Learning from sequence changes in a minibinder against an ACT domain-containing protein

The target is an ACT domain-containing protein, and the binder is a 93-residue minibinder.

Target sequence: MAICHLPPNDYLPTTLGRARFWSVTRTDKGYSIVLPEENVPPGWQAETGWRGLKVQGPLDLDLTGVLASITTPLAEAKVSIFAISTYDTDYILVREKDLEKAKQVLMASGHTLL

Starting binder sequence: MSEEERLRERFQSILEALDDEDDFIYILSDPRLLEMLAEMLRQGRSEEGAELVERLAERILASVEKDPDEARRERVTEAVREILREVERARRQ

The predicted pose of the binder on its target:
């Protein structure tokens, strides 16, 4: 996964819609775009080497502490994250170099990883 | 929609993501999801999904050793290992 930044007045290419995952947030400072590295257009400013974790939350969707139960152990272990919330669930990105550490931390905290 | 139907949809979504080689690792934060996945692995061990079932089963076994609920850990581990043995026997044909 790559995390990209574009200036606020740039046009977004229609090819982003071909990615199996893409997230776009626009603010007055520009676009923040997350997508697979193979889908990053040439010349974009991108941070590569991110790996994605997808939250499958509790059966009771009223629970409010699920994201914290994932992010707090990672922060305590000094794992940098990038979080994306969607209508269906949260996604947590970690750097490739931290992936095995992140897995072990989350499993030790009681999560199951598939 | 019943809770069983919601679980089935979540399980099918995970199976489809693995079949599509989705790059996401799934975090299961509800112990009931783990039990339901193990039950559905038993039901879904057809030849069409045998490789996918094996991949899911191996991931579940690797993760379940960290489950703090010993009773559920034992139930899920036993169910999944039985499925893997059945898959191995079927593949020898």
């Amino acid at each position: 996964m790559a995390i990209c930044h574009l200036p606020p007045n740039d046009y977004l290419p229609t090819t982003l819609g071909r990615a199996r995952f893409w997230s776009v947030t626009r603010t007055d400072k520009g676009y923040s775009i997350v997508l697979p590295e193979e889908n990053v257009p040439p010349g974009w400013q991108a941070e590569t080497g991110w790996r994605g974790l997808k939250v499958q939350g509790p059966l009771d969707l009223d629970l409010t502490g699920v994201l914290a139960s994932i992010t707090t152990p990672l922060a305590e272990a000094k794992v940098s994250i990038f979080a994306i919330s969607t209508y269906d669930t949260d996604y947590i990105l970690v750097r490739e170099k931290d992936l095995e550490k992140a897995k072990q931390v989350l499993m030790a905290s009681g999560h199951t990883l598939l | 929609m019943s809770e069983e139907e919601r679980l089935r949809e979540r399980f099918q979504s995970i199976l489809e993501a693995l079949d599509d080689e989705d790059d996401f690792i799934y975090i299961l934060s509800d112990p009931r999801l783990l039990e339901m996945l193990a039950e559905m692995l038993r039901q879904g061990r057809s030849e069409e999904g045998a490789e996918l079932v094996e991949r899911l089963a191996e991931r579940i076994l690797a993760s379940v050793e960290k489950d703090p609920d010993e009773a559920r850990r034992e139930r899920v581990t036993e169910a999944v290992r039985e499925i893997l043995r059945e898959v191995e026997r079927a593949r020898r044909q």

Nothing here was measured: the structures are computed models, and each effect on binding is a computational call that rests on how a structure prediction model rated the interface.

The first variant carried Phe24Tyr + Arg59Gln in the binder. It is expected to reduce affinity relative to the parent, the starting design. Phe24 sits in the loop before the binder's first strand, where it packed against the target's Phe21, Gly52, Lys54 and Tyr91. Arg59, on helix 3, lay against the target's Leu114. The variant was not placed with confidence, so its new contacts cannot be read. Tyrosine adds a polar hydroxyl and glutamine removes a positive charge, but the pair was tested together and neither can be blamed alone. The parent stayed as it was.

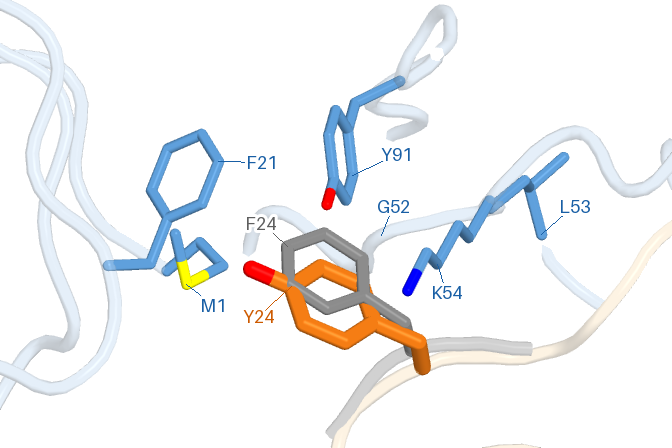
Phe24Tyr, with the old side chain in gray, the new one in orange and the target's Met1, Phe21, Gly52, Leu53, Lys54 and Tyr91 in blue. The close-ups each come from a single predicted structure, whose polar contacts are dashed; the description keeps to bonds found in a majority of the models.

Next came Glu3Leu + Asp30Ile, which is also expected to reduce affinity. Glu3, on helix 1, had no steady contact with the target. Asp30, at the start of helix 2, used its side chain to hydrogen-bond to the backbone of the target's Leu59 and also packed on that residue. The model gave no trustworthy placement for the variant. Isoleucine's side chain cannot hydrogen-bond, which may have contributed, though the two mutations were not separated. The parent was kept.

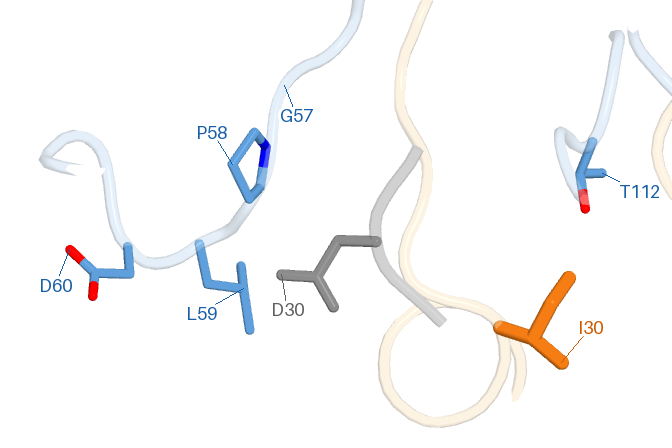
Asp30Ile laid onto the parent's pose, with the target's Gly57, Pro58, Leu59, Asp60 and Thr112.

Phe24Asp + Ile60Phe returned to the loop position and added a change on helix 3. This variant is expected to reduce affinity. Phe24 had the same four target neighbors as before, while Ile60 made only slight contact with the target's Leu114. The modelled placement was again uncertain. A small, charged aspartate probably cannot replace the hydrophobic bulk of phenylalanine, but the effect of Ile60Phe is mixed in. The parent did not change.

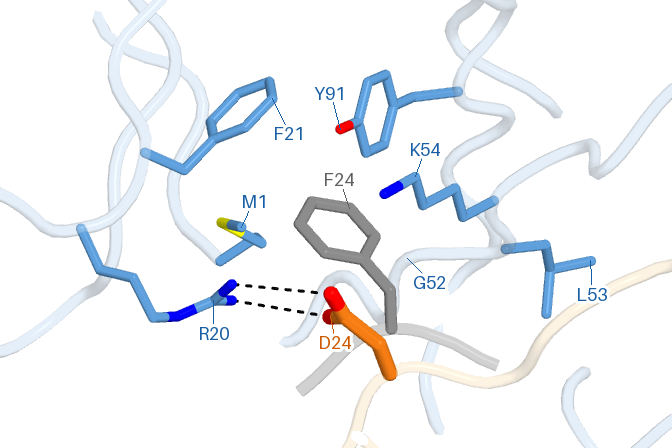
Phe24Asp beside the target's Met1, Arg20, Phe21, Gly52, Leu53, Lys54 and Tyr91.

Leu28Phe was a single mutation in the binder's first strand. It is expected to enhance affinity, and it became the new parent. Residue 28 kept its packing on the target's Gln56 and Leu114 and its backbone hydrogen bond with Thr112. Elsewhere, the binder's Asp23, Arg32 and Arg72 gained packing on the target's Met1, Pro58 and Gly110, while Arg10, Ile14 and Ser29 each lost a contact. The larger aromatic ring plausibly covers more of the same surface.

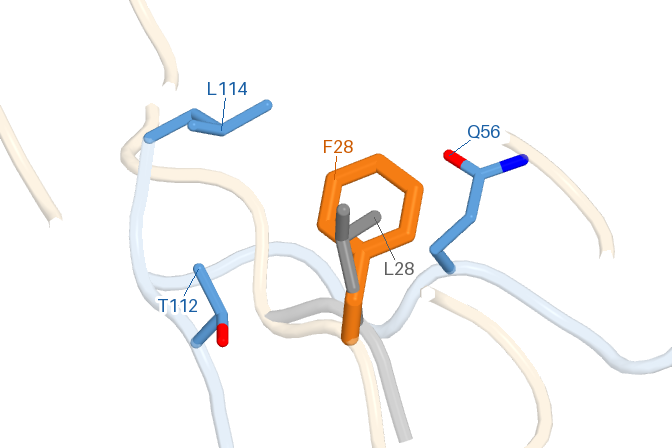
Leu28Phe, with the target's Gln56, Thr112 and Leu114.

Phe24His was then tried on the Phe28 parent. It is expected to reduce affinity. Histidine kept packing on the target's Tyr91 but lost Phe21, Gly52 and Lys54. The three contacts gained by Asp23, Arg32 and Arg72 in the previous variant also disappeared, although Leu7, Ile14 and Asp30 picked up others. Histidine is smaller and more polar than phenylalanine, which likely suits this patch less well. The parent was retained.

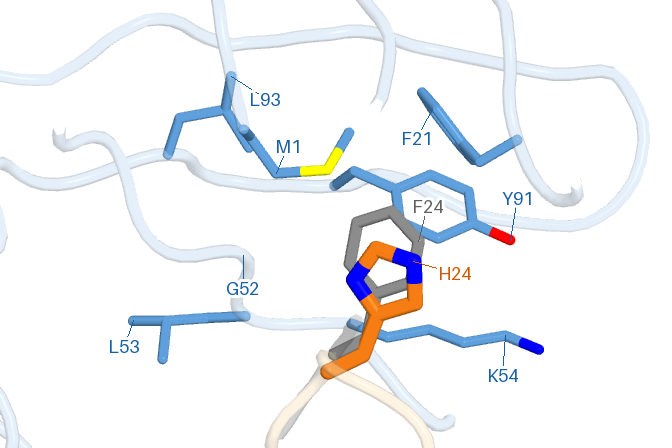
Phe24His, with the target's Met1, Phe21, Gly52, Leu53, Lys54, Tyr91 and Leu93.

Leu56Lys placed a charged residue on helix 3. The variant is expected to reduce affinity strongly. Leu56 had only grazed the target's Leu114, and the variant had no reliable pose. A positive charge is probably a poor replacement for a hydrophobic side chain here, but so light a contact does not account for the size of the effect. The parent stood.

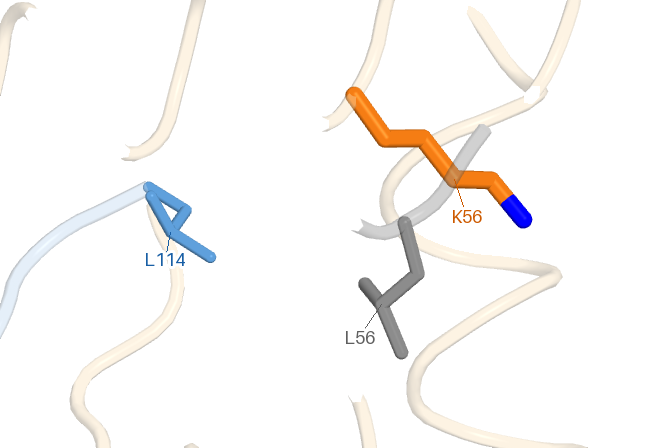
Leu56Lys, with the target's Leu114.

Phe28Ile + Ser29Gln changed two neighboring strand residues. Together they are expected to reduce affinity. Ile28 kept every listed contact of Phe28: packing on the target's Gln56 and Leu114, and the backbone hydrogen bond with Thr112. Gln29 made only slight contact with the target's Ser69, Gly110 and His111. The packing by Asp23, Arg32 and Arg72 was lost once more, while Ile14, Asp30 and Asp67 gained contacts. Losing the aromatic ring may matter, but the pair leaves that unproven. The parent was unchanged.

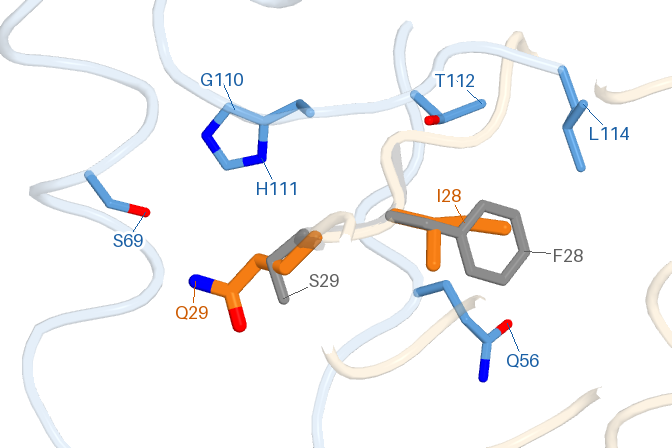
Phe28Ile + Ser29Gln, with the target's Gln56, Ser69, Gly110, His111, Thr112 and Leu114.

Met36Asn altered helix 2. It is expected to reduce affinity strongly. Met36 had touched the target's Leu114 only lightly, and no dependable placement was found for the variant. Asparagine is polar and smaller, so it probably fits poorly where methionine sat, though the contacts alone do not explain such a large effect. The parent remained.

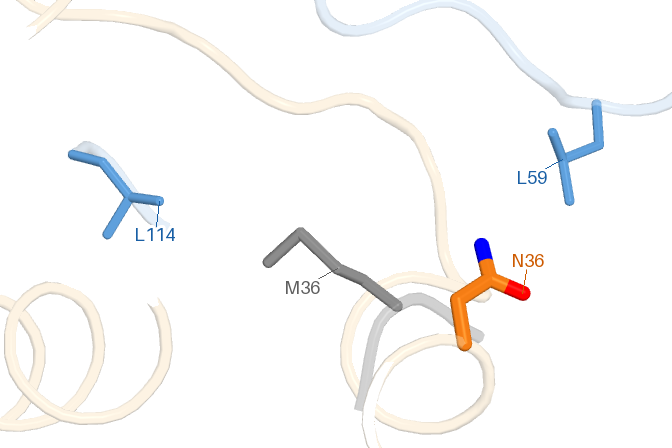
Met36Asn laid onto the parent's pose, with the target's Leu59 and Leu114.

Leu33Asn made a similar exchange one helical turn earlier. This too is expected to reduce affinity strongly. Leu33 packed on the target's Thr112, and the variant's pose was not confident. The likely reason is the loss of a hydrophobic side chain to a polar one. The parent was kept.

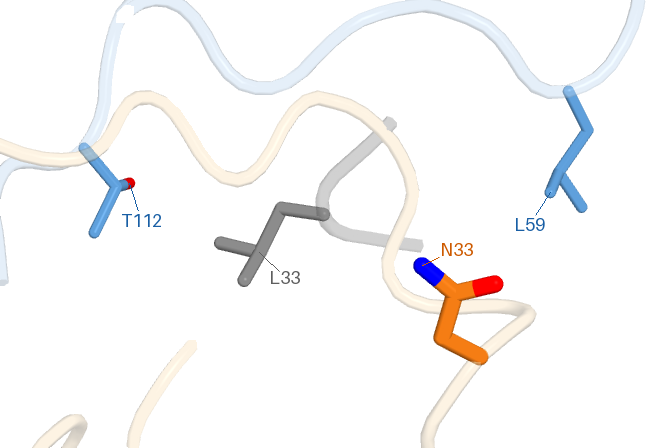
Leu33Asn laid onto the parent's pose, with the target's Leu59 and Thr112.

Asp30Ser revisited the start of helix 2 with a small polar residue. It is expected to enhance affinity, and it was carried forward as the new parent. In the Phe28 parent, Asp30 made a backbone-to-backbone hydrogen bond with the target's Gly110. Ser30 kept it, and its side chain added hydrogen bonds to the backbone of Gly110, His111 and Thr112, and another to Thr112 itself. Asp67 and Pro68 gained packing on the target's Met107 and Gln104, and Arg72 moved from Gly110 to Ala108. A small, uncharged hydroxyl appears to suit this polar edge.

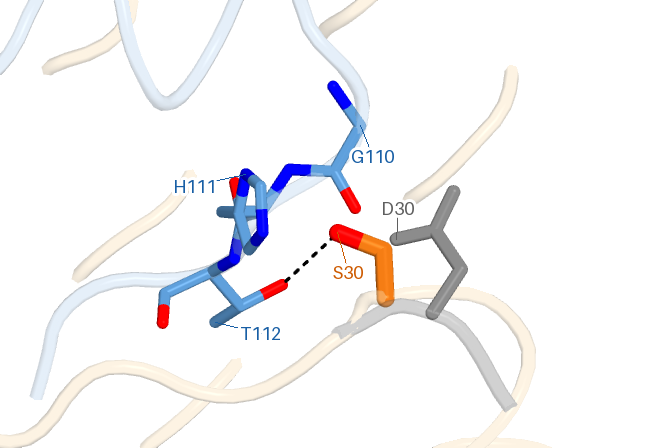
Asp30Ser, with the target's Gly110, His111 and Thr112.

Arg10Ala shortened a helix 1 side chain. It is expected to reduce affinity. Arg10 had hydrogen-bonded through its side chain to the backbone of the target's Gly57 and packed on Pro58. Ala10 made no steady contact, and a new backbone hydrogen bond from the binder's Glu21 to the target's Arg20 did not make up for it. Alanine is probably too short and nonpolar to do arginine's work. The parent held.

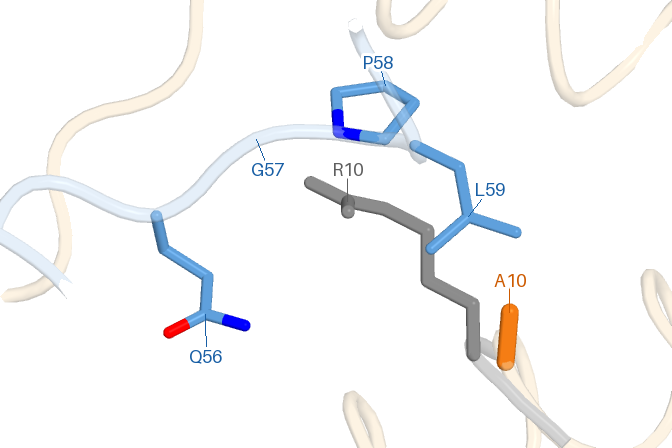
Arg10Ala, with the target's Gln56, Gly57, Pro58 and Leu59.

Ile27Val trimmed a residue in the middle of the first strand. It is expected to leave affinity about unchanged. Val27 kept the packing on the target's Leu53, Ile70, His111 and Leu113, along with the backbone hydrogen bonds to Lys54 and Gln56. The two side chains are both hydrophobic and similar in shape, which fits the flat result. With no advantage shown, the parent was retained.

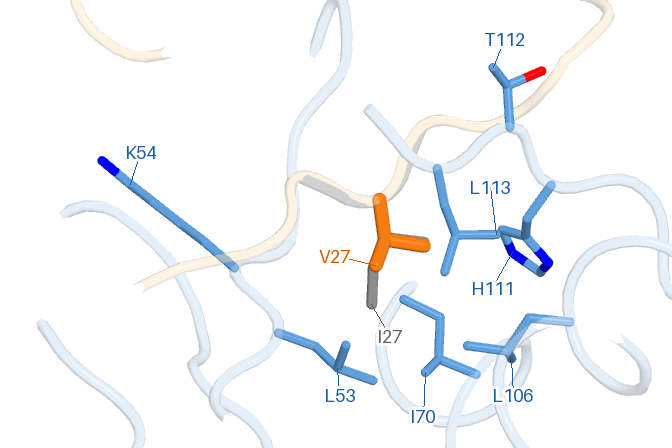
Ile27Val, with the target's Leu53, Lys54, Ile70, Leu106, His111, Thr112 and Leu113.

Asp23Ser removed a negative charge from the loop. This variant is expected to bind about as well as the parent. Asp23 had sat near the target's Glu38, which carries the same charge, while Ser23 made no steady contact. Any relief from repulsion was probably small. The parent was not replaced.

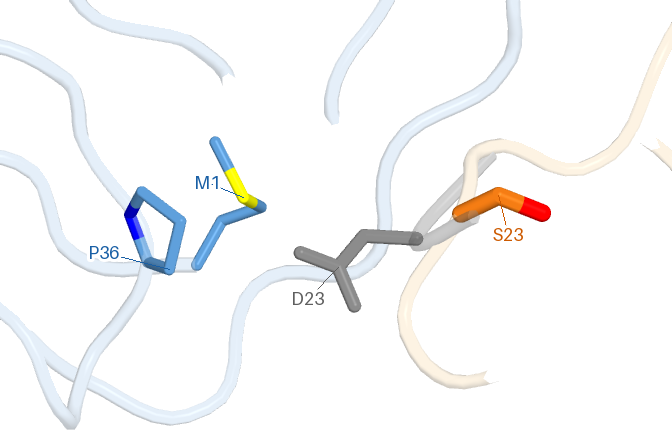
Asp23Ser, with the target's Met1 and Pro36.

Arg10Asn + Ser30Val changed two positions already explored. The variant is expected to reduce affinity strongly. Asn10 lost arginine's contacts with the target's Gly57 and Pro58. Val30 packed on Thr112 but lost all of the hydrogen bonds made by Ser30, and Leu33 and Ile60 also lost their packing on the target. Valine's side chain cannot hydrogen-bond, a likely part of the problem, but the shares of the two mutations are unknown. The parent stayed in place.

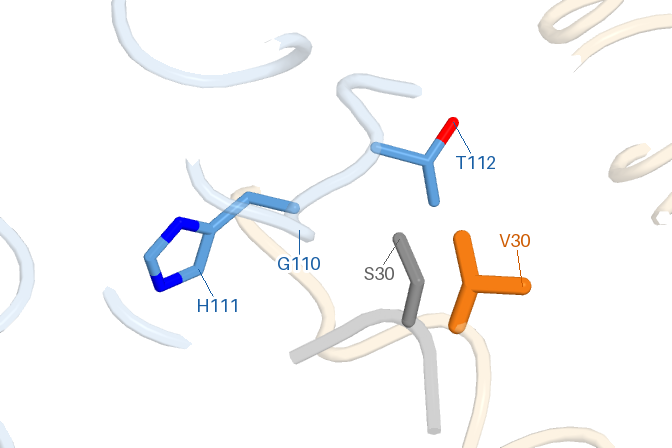
Ser30Val, with the target's Gly110, His111 and Thr112.

Glu21Trp put a large aromatic residue into the loop. It is expected to reduce affinity. Glu21 had no steady contact in the parent, whereas Trp21 packed on the target's Arg20. The contacts therefore do not explain the result: a new one formed, yet the prediction worsened. The parent was kept.

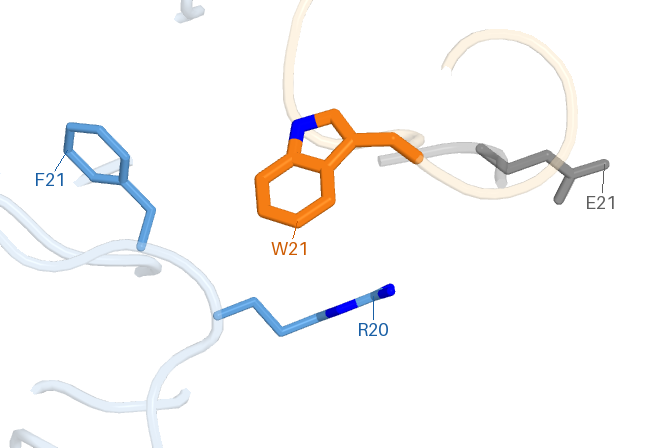
Glu21Trp, with the target's Arg20 and Phe21.

Arg59Ser tested helix 3 position 59 by itself. It is expected to reduce affinity strongly. Arg59 only skimmed the target's Leu114, and the variant had no confident placement. Serine removes both length and positive charge, but the parent's slight contact does not explain so large an effect. The parent remained.

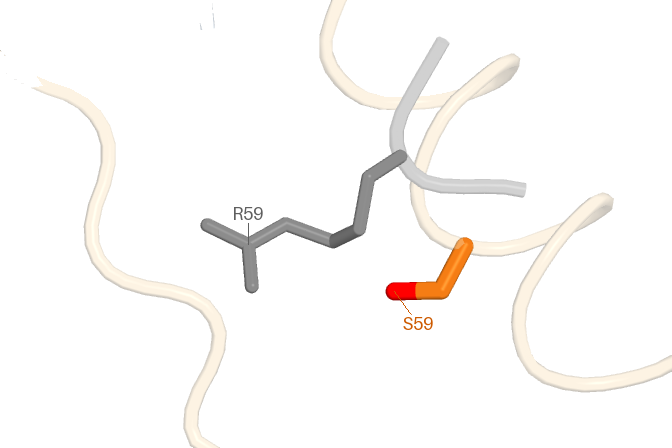
Arg59Ser laid onto the parent's pose, where no target residue is close enough to be drawn.

Phe24Leu + Tyr26His paired the loop position with a strand residue. The variant is expected to enhance affinity, and it replaced the parent. Leu24 kept packing on the target's Gly52, Lys54 and Tyr91, giving up only Phe21. Tyr26 had packed on Lys54 and Gln56; His26 packed on Gln56, hydrogen-bonded to it, and kept the backbone hydrogen bond with Leu114. The binder's Glu21 also formed a salt bridge with the target's Lys54. A compact hydrophobic residue beside a polar one seems to suit this edge, but the two mutations cannot be credited separately.

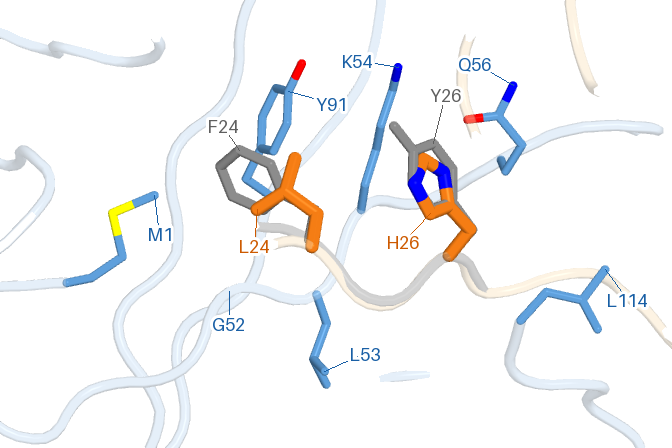
Phe24Leu + Tyr26His, with the target's Met1, Gly52, Leu53, Lys54, Gln56, Tyr91 and Leu114.

The best design overall combined Phe24Leu, Tyr26His, Leu28Phe and Asp30Ser, and is expected to enhance affinity greatly over the starting design.

Final binder sequence: MSEEERLRERFQSILEALDDEDDLIHIFSSPRLLEMLAEMLRQGRSEEGAELVERLAERILASVEKDPDEARRERVTEAVREILREVERARRQ

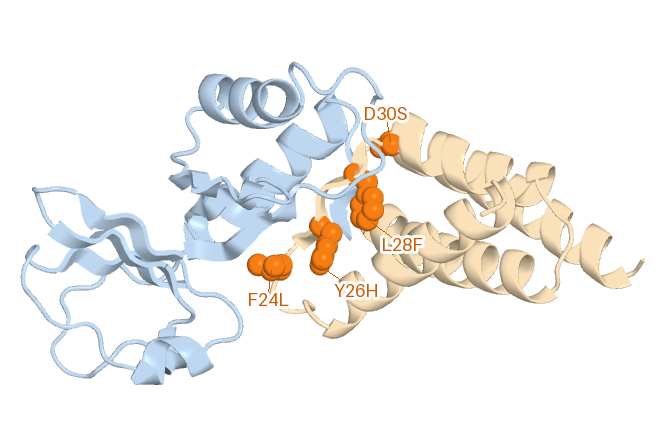
The whole final complex, with the target in pale blue, the binder in pale orange and the side chains that differ from the start as orange spheres.

For this target, the predictions favor a binder strand, residues 25 to 28, that pairs by backbone hydrogen bonds with the target's Gly52, Lys54, Gln56, Thr112 and Leu114. Position 27 needs a branched hydrophobic side chain; isoleucine and valine came out about equal. Position 28 favors phenylalanine over leucine, and probably over isoleucine, which was tested only alongside another mutation. Position 24 favors a hydrophobic side chain: histidine alone was worse, aspartate was worse in a pair, and leucine did well in a pair with His26.

Position 30 favors serine, which can hydrogen-bond to the target's 110 to 112 stretch. Isoleucine and valine fared poorly there, each alongside a second mutation. Arginine is favored at position 10, near the target's Gly57 and Pro58, and at position 59, where the reason is unclear. Glutamate is preferred to tryptophan at position 21, and in the final model it pairs with the target's Lys54.

The predictions advise against polar or charged replacements at Leu33, Met36 and Leu56, even where contact with the target is slight. They also show that an added contact is no guarantee of a better design, as Glu21Trp illustrates, and that removing a nearby like charge, as in Asp23Ser, may change little.